Side-chain swaps in a nanobody designed against a high-potential iron-sulfur protein

The target was a high-potential iron-sulfur protein from Betaproteobacteria: MQTSRRQFMIVAASLASSAALLSKESQAAEMLSESDPTAQTLGYKENATKVDKAKFPKYQAGEACDNCSLYQGKAGAANGPCPIYAGKLVAAKGWCNAYVKKA

The starting nanobody, numbered sequentially along its chain, was: DVQLQASGGGSVQAGGSLRLSCVASQNLNDKNLVGWYRQVPGSQRERVALIFKDITLYAGSVEGRFTISRDNAKNSIYLQMNNLKPEDSAVYYCRAYIGRSYWGQGTQVTVSS

Predicted starting complex, target first:
Amino acid sequence: MQTSRRQFMIVAASLASSAALLSKESQAAEMLSESDPTAQTLGYKENATKVDKAKFPKYQAGEACDNCSLYQGKAGAANGPCPIYAGKLVAAKGWCNAYVKKA
Amino acid sequence: DVQLQASGGGSVQAGGSLRLSCVASQNLNDKNLVGWYRQVPGSQRERVALIFKDITLYAGSVEGRFTISRDNAKNSIYLQMNNLKPEDSAVYYCRAYIGRSYWGQGTQVTVSS
Repeated sequence: MQTSRRQFMIVAASLASSAALLSKESQAAEMLSESDPTAQTLGYKENATKVDKAKFPKYQAGEACDNCSLYQGKAGAANGPCPIYAGKLVAAKGWCNAYVKKA
Repeated sequence: DVQLQASGGGSVQAGGSLRLSCVASQNLNDKNLVGWYRQVPGSQRERVALIFKDITLYAGSVEGRFTISRDNAKNSIYLQMNNLKPEDSAVYYCRAYIGRSYWGQGTQVTVSS
């Protein structure tokens, strides 16, 4: 049984790996990393309850990106853009030291 | 709607200083995010400095040399640039976020070695 031509078809199936490369051609909005230098300076946490209150004493329980005046995410979304971070996505339940309570 | 007028650019030799100014057509307050960005031709506009309430942020390449400040009574934002280097040559833009971003027209800074 000769499978050389079918091995060639398996090589053509490796084009699915090229489709994975194509999925990186679009520059979708990135999630802000807690390791980002600006995020570290502002004490950003994806979960506001993990904020280092000793370093950022103005943090108060209940404050989060989804009730911050700078937050540009939709109501109910898990994340959304923030202009502090050049439009990168912040977690809706996150917090940083630029927090301003929404009126 | 909101207009920002940037000024203070020019040519200086390395080691020199410049002070950029930006005047807004509307009142500014501490809840407005304001800052300075710069752009070299062919590159993306990069953040140089931001000020928001009592918080200031600087790009690492300018920290210790540049100082951002604001005077809300004059609706003005300033960037004091000391110990300038040729790498600081760019068009400098001020930005104010008042519900959305507004940008100044830019002012050229050229630092010769």

All structures and outcomes described here were computed, not measured.

Under I55V+L57Y+R95N+Y97R, predicted binding to the target was worse than for the starting design, the first incumbent. The swaps shortened one aliphatic side chain in CDR2, made another aromatic, and shifted a positive charge along CDR3. Neither design could be placed reliably on the target, so no contact explained the loss, and no single swap could be blamed.

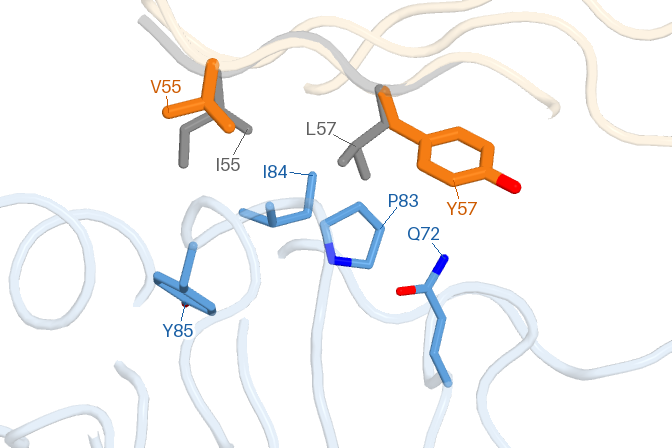
I55V and L57Y near target Q72, P83, I84 and Y85, with the old binder laid onto the new pose (old side chains gray, new ones orange, target residues blue). These views use one predicted model apiece and draw its polar contacts as dashes; the text goes by what most predictions agree on, which may be fewer bonds.

The next mutant, I55S, lowered the predicted affinity relative to the incumbent. Serine put a small hydroxyl-bearing group in place of a branched hydrocarbon in CDR2. Loss of nonpolar surface was a plausible cause, although the binding geometry remained uncertain.

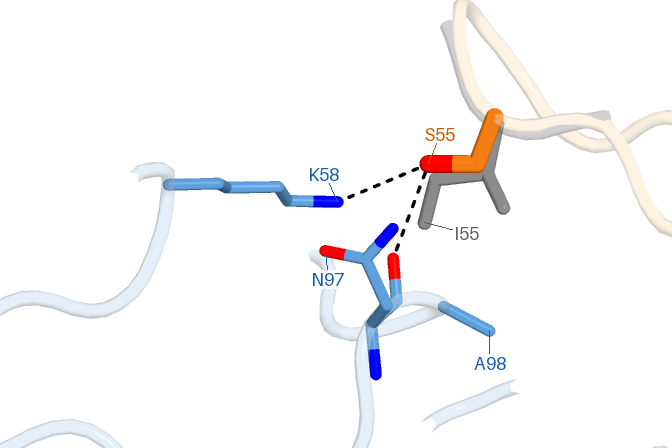
I55S near target K58, N97 and A98, with the old binder laid onto the new pose.

The modelled interaction between the target and the L33Y+F52L+D54E+L57E mutant suffered. This set added a ring to CDR1, while in CDR2 it removed a ring, lengthened an acidic side chain and introduced another. No dependable pose emerged, and the four effects could not be separated.

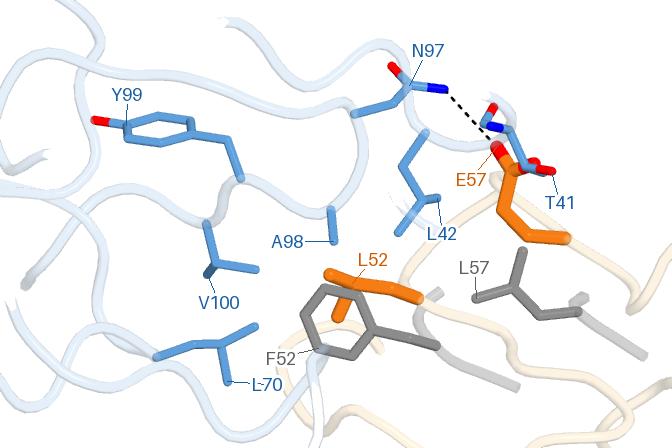
F52L and L57E with target residues including T41, L42, L70, A98 and V100.

Edited by I55L, the binder was expected to bind the target about as strongly as before, and the starting design was retained. Its contacts were still unresolved. Leucine has the size and hydrophobicity of isoleucine with different branching, which suggested that the exact shape at this CDR2 position had some latitude.

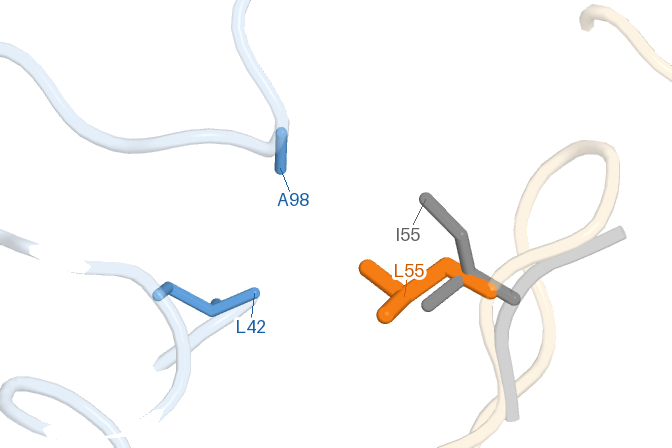
I55L near target L42 and A98, with the old binder laid onto the new pose.

For the I55H mutant, the computed result was a loss of binding relative to the incumbent. Histidine kept substantial bulk, but as a flat, polar ring. With no trustworthy complex to inspect, the tentative reading was that volume alone could not replace an aliphatic chain here.

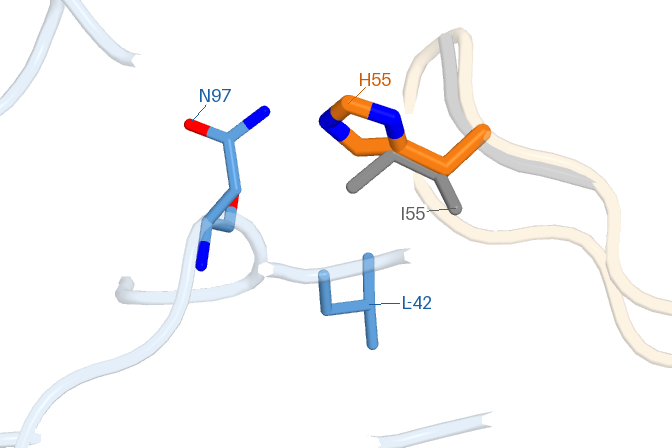
I55H near target L42 and N97, with the old binder laid onto the new pose.

The complex with the F52K mutant was predicted to be less tight than that with the incumbent. The swap replaced an aromatic ring in CDR2 with a flexible, positively charged chain. Burying such a charge is generally costly, but the model was too uncertain to show whether that happened.

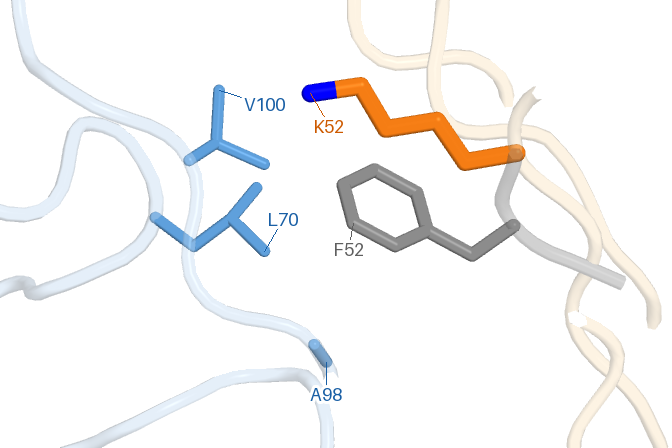
F52K with target L70, A98 and V100.

Under L33Y alone, computed binding was worse. This CDR1 swap, earlier part of a set, was therefore unfavorable by itself. The larger, more polar tyrosine may have fitted less well than leucine, though neither side chain could be assigned contacts.

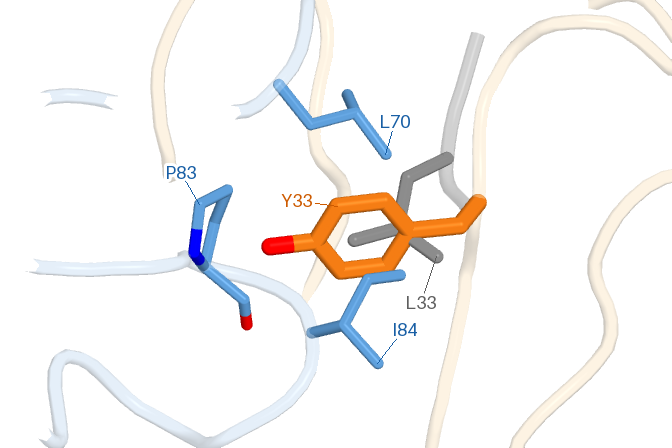
L33Y with target L70, P83 and I84.

With I55T, the expected affinity fell below that of the incumbent, again without a settled pose. Threonine branches close to the backbone, as isoleucine does, but is smaller and carries a hydroxyl. Together with the serine, histidine and leucine results, this pointed to a preference for a sizeable nonpolar side chain at binder position 55.

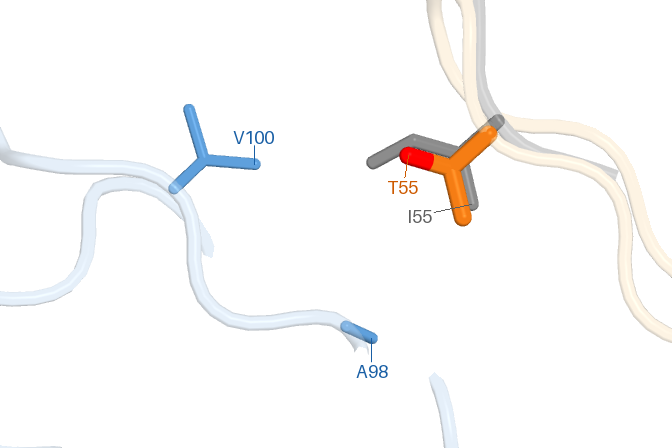
I55T near target A98 and V100, with the old binder laid onto the new pose.

The predicted interaction of the L33M+L50I+F52L+I55K mutant with the target suffered. Three swaps exchanged one hydrophobic residue for another in CDR1 and CDR2, and the fourth placed a charge at binder position 55. The loss was consistent with the other polar swaps there, but lysine was not tested alone and the interface remained undefined.

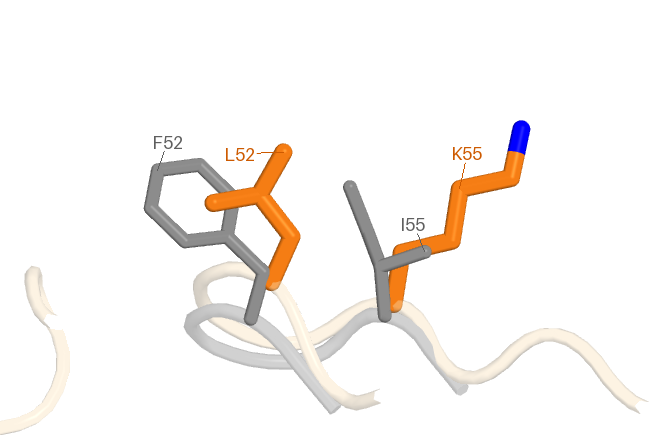
F52L and I55K, with the old binder laid onto the new pose and no target residue close enough to be drawn.

Edited by F52L alone, the binder was predicted to bind more strongly, and this mutant became the incumbent. Whereas the phenylalanine design had no reliable placement, binder L52 rested against A98 and V100 in a target loop. A compact aliphatic group may have suited these small nonpolar residues better than a rigid ring or a charged lysine. The same swap had appeared in two losing sets, where its companions evidently masked the benefit.

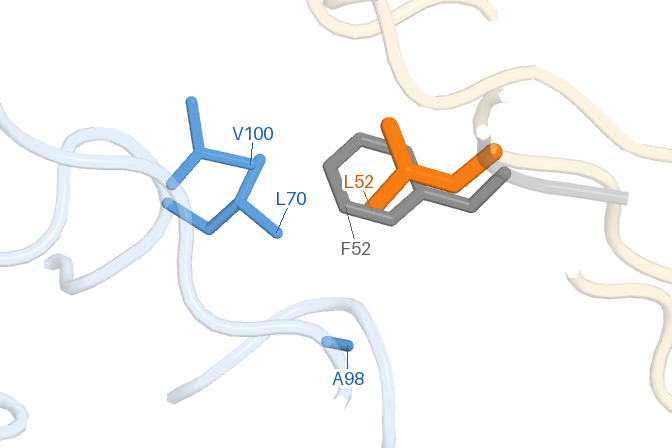
F52L with target L70, A98 and V100.

For the L57I mutant, the result in modelled binding was approximate parity with the incumbent, and the swap was not carried forward. In CDR2, L57 had packed against the target's helical residues T38 and L42, whereas isoleucine reached only T38. Losing the contact with target L42 thus carried no evident cost.

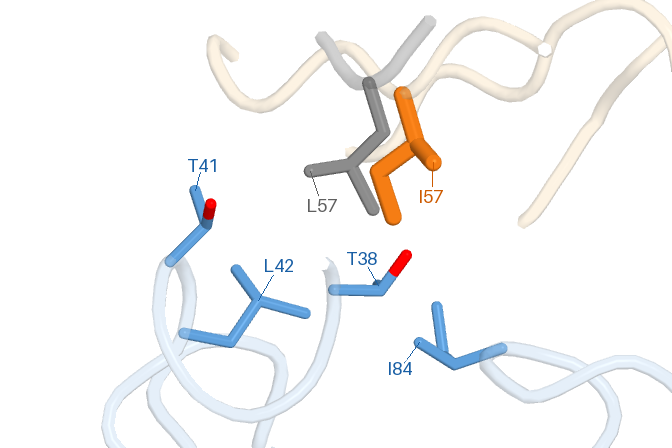
L57I with target T38, T41, L42 and I84.

The L52G mutant was computed to form a less tight complex than the incumbent. Glycine removed the side chain that had lain against target A98 and V100, and the binder could no longer be positioned with confidence. This suggested that nonpolar packing at binder position 52 helped to seat the nanobody, although added backbone flexibility could also have contributed.

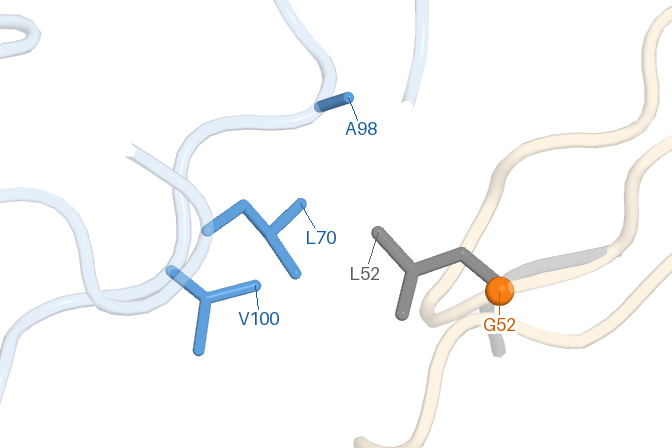
L52G near target L70, A98 and V100, with the mutant laid onto the earlier design's pose.

Under L33I+L50W+L52I+R95W, predicted binding was far worse. In the incumbent, binder L33 had packed against target P83 and I84, and binder L52 against target A98 and V100. Binder L50 in CDR2 and R95 in CDR3 had only grazed target I84 and P83, respectively. The mutant had no dependable pose. Two bulky tryptophans might have crowded that target loop, but the combined result did not identify a cause.

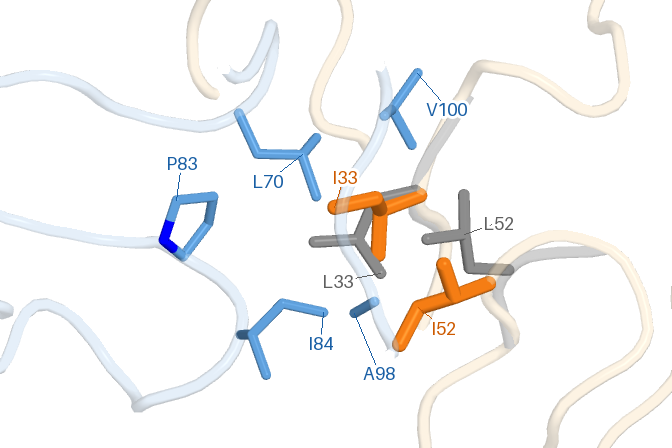
L33I and L52I near target L70, P83, I84, A98 and V100, with the mutant laid onto the earlier design's pose.

With L52I alone, the predicted affinity was raised by a large margin, and the mutant became the incumbent. Leucine had contacted target A98 and V100, while isoleucine contacted L70 and V100. The neighboring binder residue K53 also gained a hydrogen bond to the backbone of target Y99. Because the two side chains are isomers, shape was the likely reason: branching nearer the backbone may have fitted this nonpolar patch and aligned CDR2 for the new bond. The preceding mutant's loss therefore depended on one or more of its other three swaps.

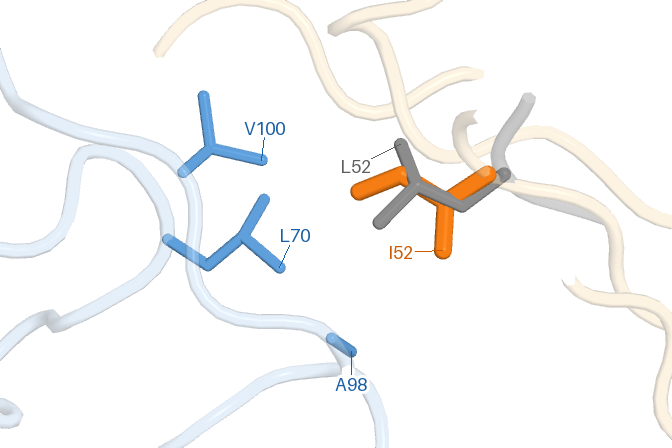
L52I with target L70, A98 and V100.

The computed interaction between the target and the L57M mutant suffered, and leucine was retained. Of leucine's two target partners, methionine kept L42 but lost T38. The tolerated isoleucine had done the reverse, which hinted that a branched side chain against target T38 mattered more than contact with L42. The two swaps were, however, made on different incumbents.

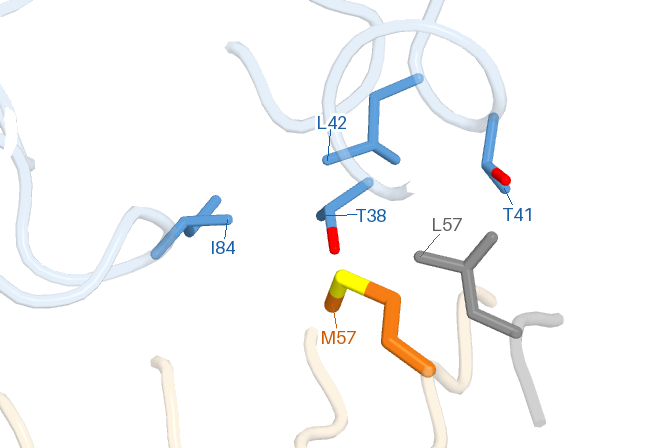
L57M with target T38, T41, L42 and I84.

Edited by Y58R+Y97W+I98V+S101G, the binder was expected to bind more strongly, and all four swaps were kept. In CDR3, Y97 had packed against target L70, Q72 and P83, whereas W97 met only P83. Binder position 58 in CDR2 and positions 98 and 101 in CDR3 made no persistent target contact before or after, and framework residue R47 lost a hydrogen bond to target T38. The contacts thus did not explain the gain. A broad indole ring can pack well against proline, and the other swaps may have altered loop conformation, but none was tested alone.

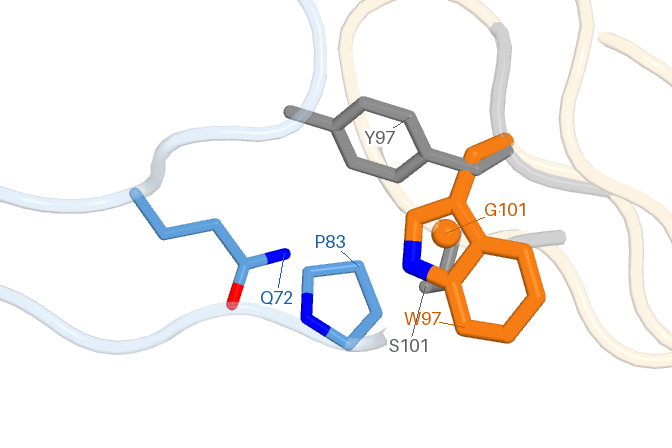
Y97W and S101G, with target Q72 and P83 drawn and the old binder laid onto the new pose.

The best design overall carried F52I+Y58R+Y97W+I98V+S101G relative to the start. Its predicted binding was far better than that of the starting design, and its interface was modelled with moderate confidence.

Its sequence was: DVQLQASGGGSVQAGGSLRLSCVASQNLNDKNLVGWYRQVPGSQRERVALIIKDITLRAGSVEGRFTISRDNAKNSIYLQMNNLKPEDSAVYYCRAWVGRGYWGQGTQVTVSS

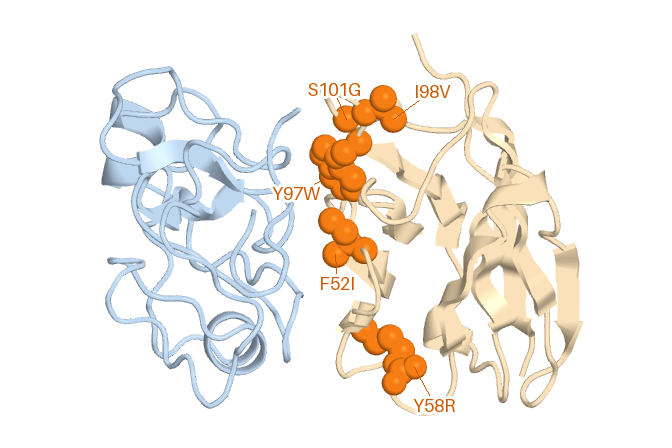
The whole final complex, with the target pale blue, the binder pale orange and the side chains that differ from the start as orange spheres.

Taken together, the predictions favored a binder that presented branched aliphatic side chains from CDR2 to the target's nonpolar patches. The clearest preference was at binder position 52, where isoleucine against target L70 and V100 outperformed leucine, which in turn outperformed phenylalanine. Binder position 55 favored isoleucine or leucine, and in the final model I55 lay against target L42, N97 and A98. Binder position 57 accepted the same two residues, both of which reached target T38. Outside CDR2, binder L33 covered target L70, P83 and I84, and an aromatic residue at binder position 97 met target P83, with tryptophan supported only as part of a set.

Charged binder residues completed the modelled interface. K53 formed hydrogen bonds to the backbone of target N97 and Y99 and, like binder K31, packed against target V100. Binder D54 formed a salt bridge with target K58, and binder R47 bonded to the backbone of target I84. None of these was varied alone, so the case for keeping them rested on their contacts.

The predictions disfavored lysine or glycine at binder position 52, polar residues at 55, methionine at 57 and tyrosine at 33. Tryptophans at binder positions 50 and 95 were suspect, though only from a combined mutant. What they favored was nonpolar side chains of well-matched shape at 33, 52, 55 and 57, with the neighboring hydrogen bonds and salt bridge preserved.